# Mutational analysis of a minibinder against a Geodermatophilus acyl-CoA thioester hydrolase

The target is an acyl-CoA thioester hydrolase from Geodermatophilus, possibly a single domain of the full protein. Its binding site consists mainly of β-strands, bordered by loops and a helix.

Target sequence: MLGLLEDARLAMAAPGAGIILARLEIDYLRQVHYRVSEHLTVSSTITRLGRSSIGMRQDLTQDGELALRADMVLVAFDYAADATSPLTEQQRAHWSQWLVG

The starting design is a 94-residue minibinder: QPPGEFVEEVPLPSPFPEDPLLQIIRPLFRQTARFLGGGFDAEEFRKHMRRIFRNILKEFRKNYPDDFKSLKVYIPDPSDPDDPEIKISLEPPN

Folding the sequences together gives this model.
């Protein structure tokens, strides 16, 4: 099951706040192979914090080699207003922890 | 001190997946939800992601490569209250 459960690290976000995927680009750079007792490493960084948008990169690594890279744009969205919304100060402060560059 | 990077180790996908695309993309989307934390309508986010997955699967089955070189998903106007057109393209290996 694809579980999108709450994470306690940001439990105090504003009511009605949402996130929508606006863009996803995935490059599959190396074949991922099944191996007994192995785990994959997935790392995530924030590449940009715009007014309403979040740029994000995820790298999937096997055997120390980059296998897959996903670049995303997520947009803050107010479900009650059915419209994009600016990032709150709390959201910006939280996600700035992972901002690269 | 390392840059702001969120790292997670995930189990290796099964060698016999029902859908190889889901075996690769599902861990990425799960980590995205965990990395972003709470503070959004989880039910609506799950609905959007499920719809996106369904469209990705439809495009994958149409071309049916075991792997892919690149995948692009584009939602032209995420603020459009009417079902925004989702554009998906796959580039096969080689």
């Amino acid at each position: 099951m694809l579980g999108l459960l709450e994470d306690a690290r940001l439990a105090m976000a504003a009511p009605g706040a949402g996130i929508i995927l606006a863009r996803l680009e995935i490059d599959y750079l190396r074949q991922v192979h099944y191996r007994v007792s192995e785990h994959l490493t997935v790392s995530s960084t924030i590449t940009r914090l715009g007014r309403s948008s979040i740029g994000m990169r995820q790298d999937l690594t096997q055997d120390g080699e980059l296998a897959l890279r996903a670049d995303m744009v997520l947009v803050a969205f107010d479900y009650a207003a059915d419209a994009t919304s600016p990032l709150t100060e709390q959201q910006r402060a939280h996600w700035s922890q992972w901002l690269v560059g | 001190q390392p840059p702001g990077e969120f790292v997670e180790e995930v189990p290796l996908p099964s060698p016999f997946p029902e859908d190889p695309l889901l075996q690769i993309i599902r861990p990425l989307f799960r980590q995205t939800a965990r990395f972003l934390g709470g503070g959004f309508d989880a039910e609506e986010f799950r609905k959007h992601m499920r719809r996106i997955f369904r469209n990705i699967l439809k495009e994958f089955r149409k071309n049916y490569p075991d792997d892919f070189k690149s995948l692009k998903v584009y939602i032209p106007d995420p603020s459009d209250p009417d079902d925004p057109e989702i554009k998906i393209s796959l580039e096969p290996p080689n």

Each candidate mutates the template, meaning the best design so far, and is compared with it. All structures and binding outcomes described here are predicted; none is measured.

## 1. T32M

Computed binding goes down with T32M. In the template, this first-helix threonine rests against target M56 and hydrogen-bonds to target Q58. The mutant cannot be placed reliably, but methionine lacks the hydroxyl and may be too long for the space. T32 stays.

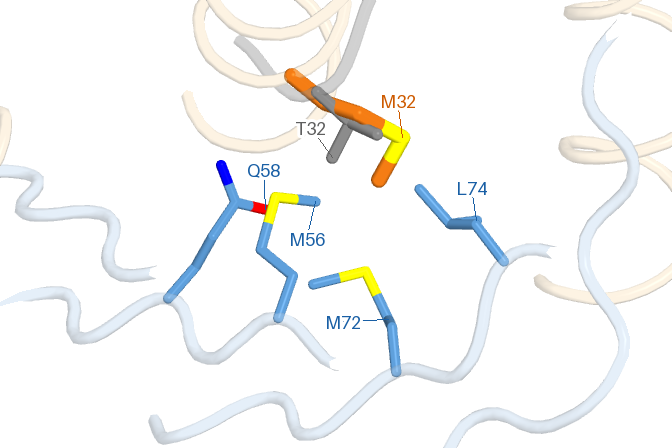
T32M near target M56, Q58, M72 and L74, with the old side chain gray, the new one orange and target residues blue. Dashes in these pictures mark polar contacts in a single prediction; the text follows the consensus of the predictions, so the two can differ.

## 2. I75N

I75N raises computed binding and enters the template. The loop isoleucine touches target L21 and A22, pairing with the A22 backbone. Asparagine preserves the A22 contacts and hydrogen-bonds to the backbone of target L21, suggesting that this strand edge rewards a polar partner. Elsewhere, binder L36 reaches target M56, and binder P81 meets target I20 and F77.

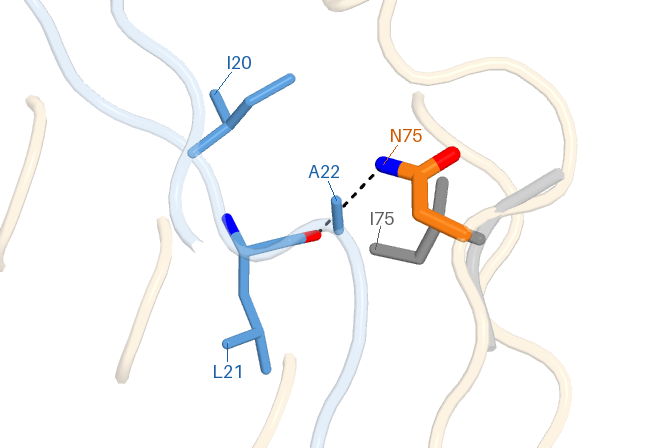
I75N beside target I20, L21 and A22.

## 3. P78K

With P78K, computed binding falls, so proline is retained. This loop residue lies against target I20, whereas the lysine variant has no dependable pose. The rigid ring may hold the loop in a shape that a flexible, charged residue cannot.

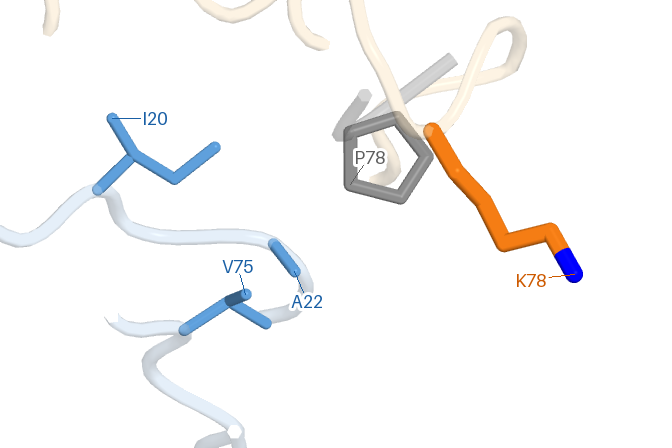
P78K with target I20, A22 and V75.

## 4. S70M

S70M sends computed binding sharply down and is discarded. The serine, in the binder's second strand, only grazes target I26 and D27, and the mutant's placement is uncertain. Such light contacts do not explain so large a loss.

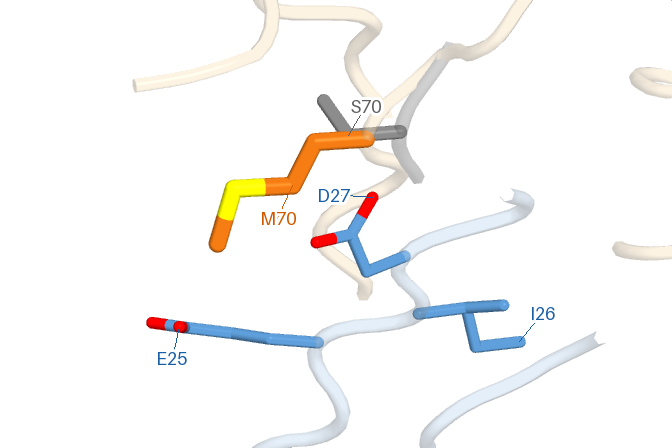
S70M alongside target E25, I26 and D27.

## 5. F40M

Computed binding drops steeply with F40M, and the template is unchanged. The loop phenylalanine nestles among target A17, G18, I19, I54, A76, Q91 and W95. No reliable complex emerges with methionine, which is also hydrophobic but probably cannot fill this pocket as a broad, rigid ring does.

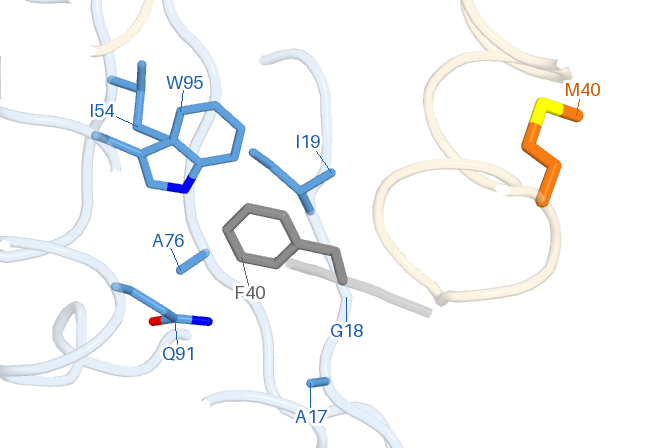
F40M, laid onto the earlier design's pose, among target A17, G18, I19, I54, A76, Q91 and W95.

## 6. G38W/H48I

The double mutation G38W/H48I lowers computed binding greatly and is rejected. Binder G38, in a loop, brushes target R9 and M12. Binder H48, in the second helix, contacts target I20 and L21 and hydrogen-bonds to the L21 backbone. Tryptophan may crowd the loop, and isoleucine has no side-chain group for hydrogen bonding, but the mutant's pose is unresolved and neither mutation can be blamed alone.

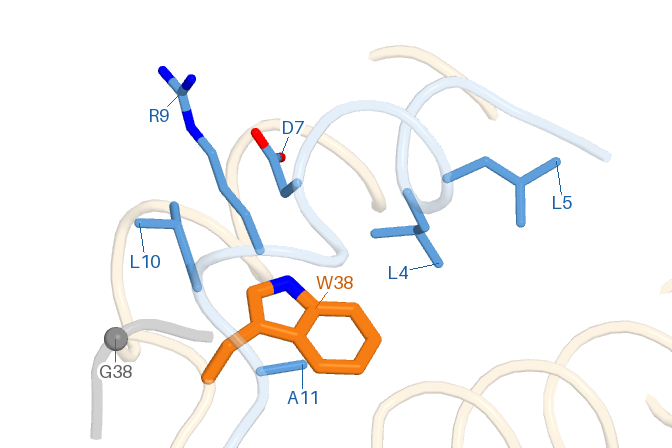
G38W near target L4, L5, D7, R9, L10 and A11.

## 7. V10S

Computed binding declines with V10S, so valine remains. Both residues pair the binder's first strand with the backbone of target L40, but only valine packs against target L40 and V42. Losing that nonpolar contact is the likely cost, although binder P81 also leaves target I20 while binder I24 gains target L68.

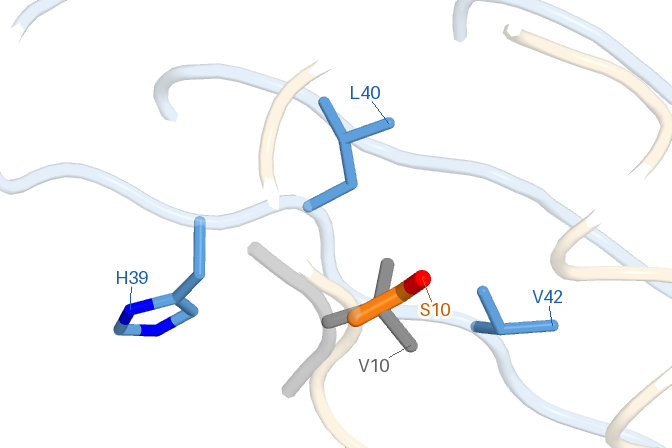
V10S beside target H39, L40 and V42.

## 8. F35M

Computed binding goes up with F35M, which is carried forward. The first-helix phenylalanine contacts target S44, I46, M56, W95 and W98. Methionine keeps all but I46, and the backbones of binder M35 and L36 now hydrogen-bond to target H94. Among other shifts, binder L36 moves from target M56 to I19. A flexible hydrophobic chain may let the helix settle more comfortably.

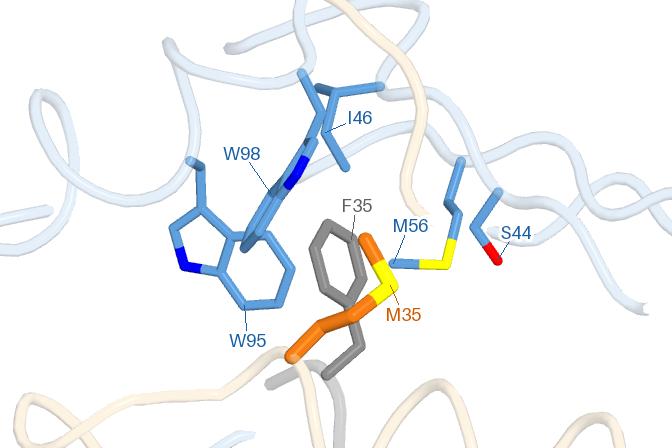
F35M among target S44, I46, M56, W95 and W98.

## 9. N94Q

N94Q leaves computed binding about level and is not adopted. Neither amide makes a lasting target contact from the binder's C-terminus, which fits the neutral result despite some contact changes elsewhere.

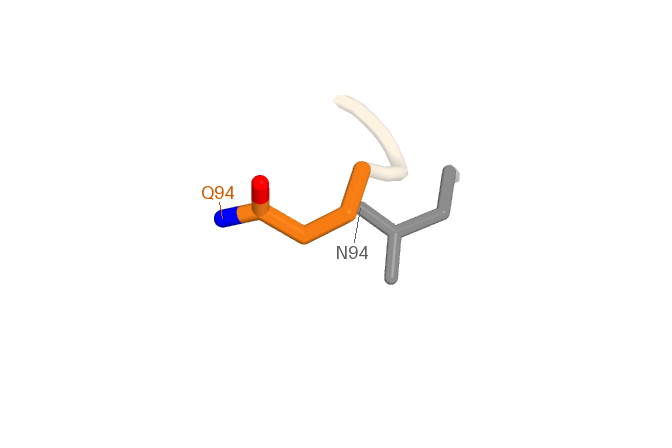
N94Q, with no target residue close enough to be drawn.

## 10. F29L

F29L brings computed binding down. From the first helix, phenylalanine reaches target L24, while leucine finds no steady partner. The smaller side chain presumably falls short of the target strand, and the template keeps F29.

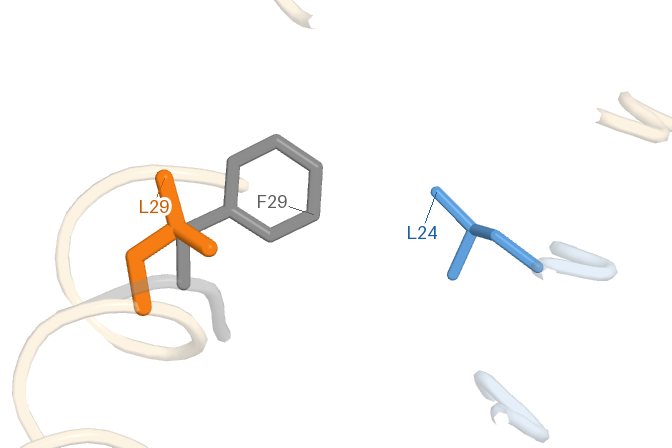
F29L opposite target L24.

## 11. E9F

Computed binding holds roughly steady with E9F. The first-strand glutamate hydrogen-bonds to target T41; phenylalanine instead leans on target H39 and T41. Other contacts rearrange, including loss of the backbone pairing between binder L12 and target E38. Gains and losses may cancel, and E9 stays.

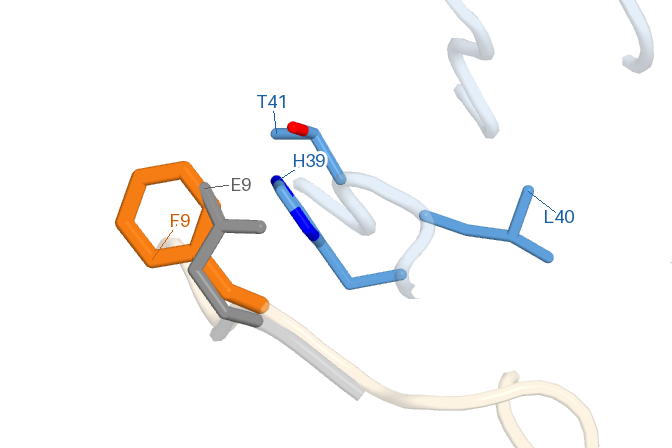
E9F beside target H39, L40 and T41.

## 12. E8V

A large fall in computed binding follows E8V, which is set aside. This first-strand glutamate pairs with target V42 through its backbone, and the mutant cannot be positioned with confidence. Valine could in principle make the same bond, so the contacts leave the loss unexplained.

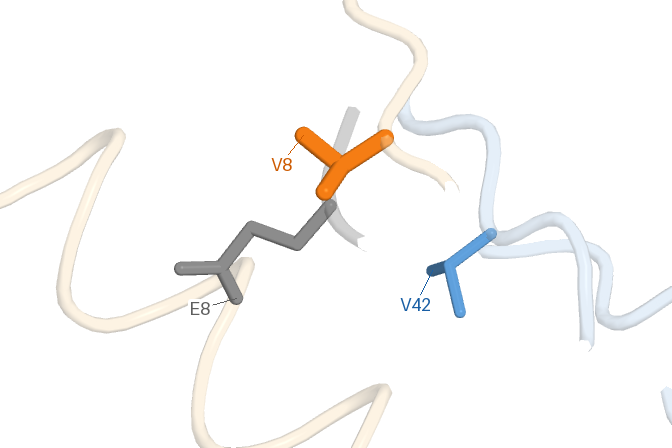
E8V next to target V42.

## 13. L21Y/F68L

Together, L21Y/F68L move computed binding up, and both join the template. Binder L21, in the first helix, has no persistent target contact, whereas tyrosine lies against target Y28 and hydrogen-bonds to it through the binder backbone. In a binder loop, F68 touches target I26 and Y28; leucine retains only Y28. Additional contacts include binder P17 with target Y34 and binder I24 with target L60. The new aromatic pairing may help, but neither mutation is tested alone.

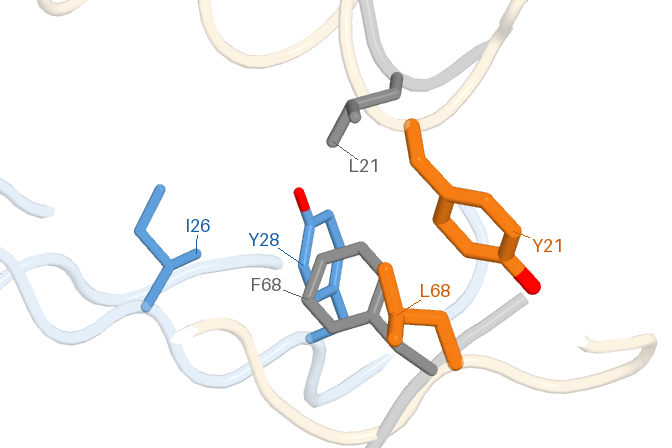
L21Y/F68L around target I26 and Y28.

## 14. K72Y

K72Y reduces computed binding and is dropped. The second-strand lysine skims target L24 and E25, while tyrosine rests on target R23 and E25. Elsewhere, binder P17 loses target Y34, and binder I24 trades target L60 for Y28 and L68. The added local packing does not explain the decline; removing a positive charge near target E25 might.

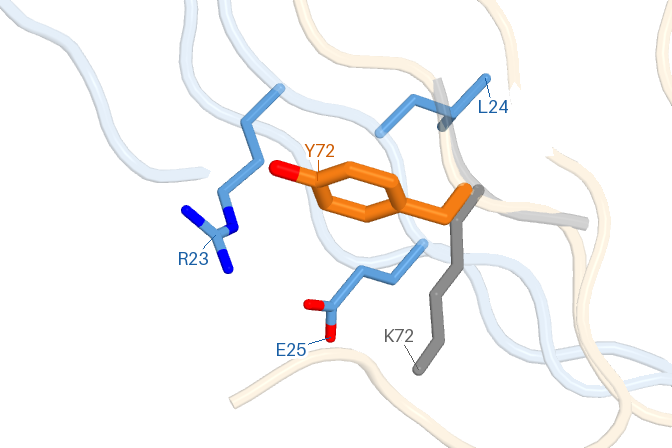
K72Y alongside target R23, L24 and E25.

## 15. L12F

Computed binding is essentially unchanged by L12F, so leucine stays. This loop residue contacts target Y34, E38 and L40 and pairs with the E38 backbone. Phenylalanine keeps Y34 and L40 and adds target V32 and H33, perhaps offsetting its loss of E38.

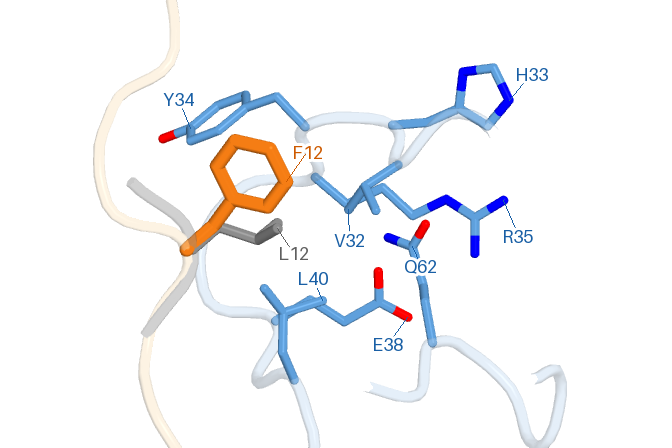
L12F among target V32, H33, Y34, R35, E38, L40 and Q62.

## 16. M35Q

With M35Q, computed binding plunges, and methionine is kept. Binder M35 sits against target S44, M56, W95 and W98, while the glutamine variant yields no trustworthy pose. Glutamine is similar in length but polar. Since phenylalanine and methionine are both accommodated, the pocket appears to need a hydrophobic occupant.

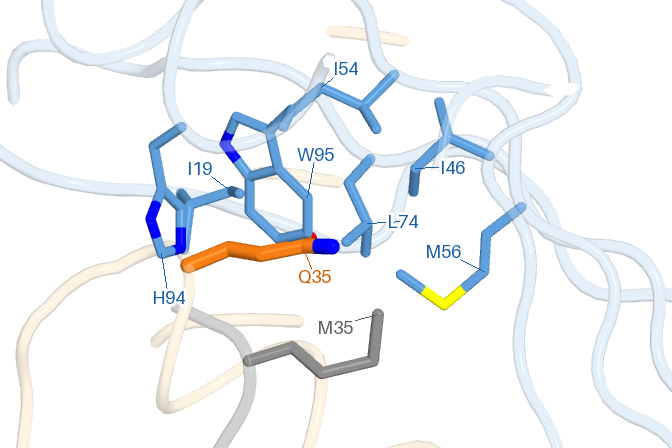
M35Q, laid onto the earlier design's pose, with target I19, I46, I54, M56, L74, H94 and W95.

## 17. L12M

L12M makes no appreciable difference to computed binding and is not retained. Methionine reproduces leucine's contacts, including the backbone bond to target E38, and adds target V32, while binder P17 loses target Y34. The position seems tolerant of different large hydrophobic residues.

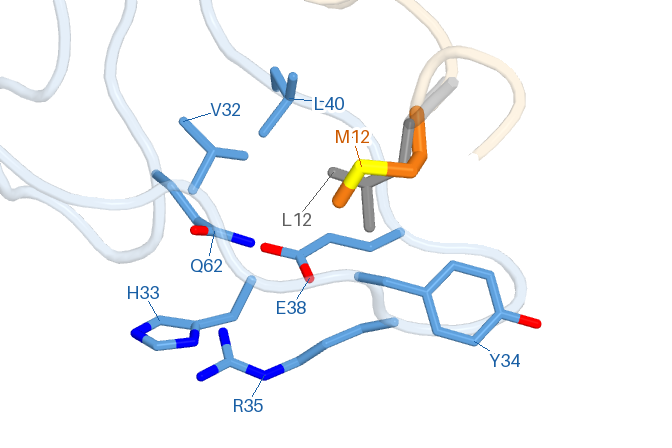
L12M among target V32, H33, Y34, R35, E38, L40 and Q62.

## The final design and the target's preferences

The best design is candidate 13, which carries L21Y/F35M/F68L/I75N. Its computed binding is far above that of the starting design, and its interface is predicted with confidence.

Final sequence: QPPGEFVEEVPLPSPFPEDPYLQIIRPLFRQTARMLGGGFDAEEFRKHMRRIFRNILKEFRKNYPDDLKSLKVYNPDPSDPDDPEIKISLEPPN

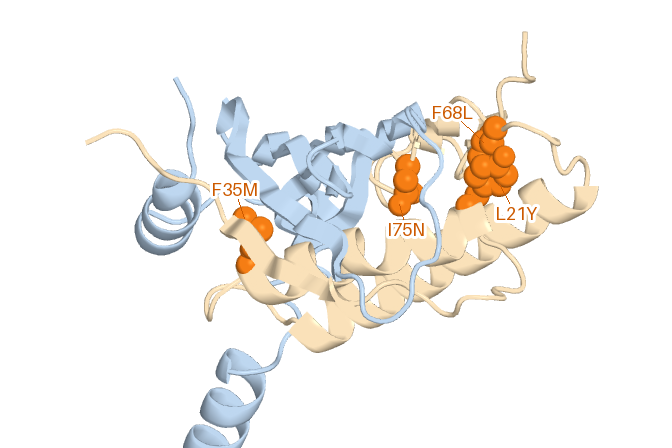
The final complex, with the target pale blue, the binder pale orange and the side chains of L21Y/F35M/F68L/I75N as orange spheres.

The predictions favor a binder that pairs with target strands on both sides of the site. The backbones of binder F6, E8, V10 and L12 bond to target S44, V42, L40 and E38, while those of binder K69, L71, V73 and N75 bond to target Y28, I26, L24 and A22.

Within this frame, the binder fares best with nonpolar valine at 10, phenylalanine at 29 and 40, and flexible, hydrophobic methionine at 35 against target W95 and W98. Small polar side chains are favored where they find partners, as binder T32 does with target Q58 and binder N75 with the target L21 backbone. Binder Y21 and L68 are favored as a pair around target Y28, while binder positions 9, 12 and 94 tolerate the replacements tried.

In the binder, the predictions argue against polar residues at 10 or 35, methionine at 32 or 70, loss of the rings at 29 or 40, and the mutations E8V, K72Y, P78K and G38W/H48I. Even lightly touching positions can be sensitive, and added packing alone does not ensure higher computed binding.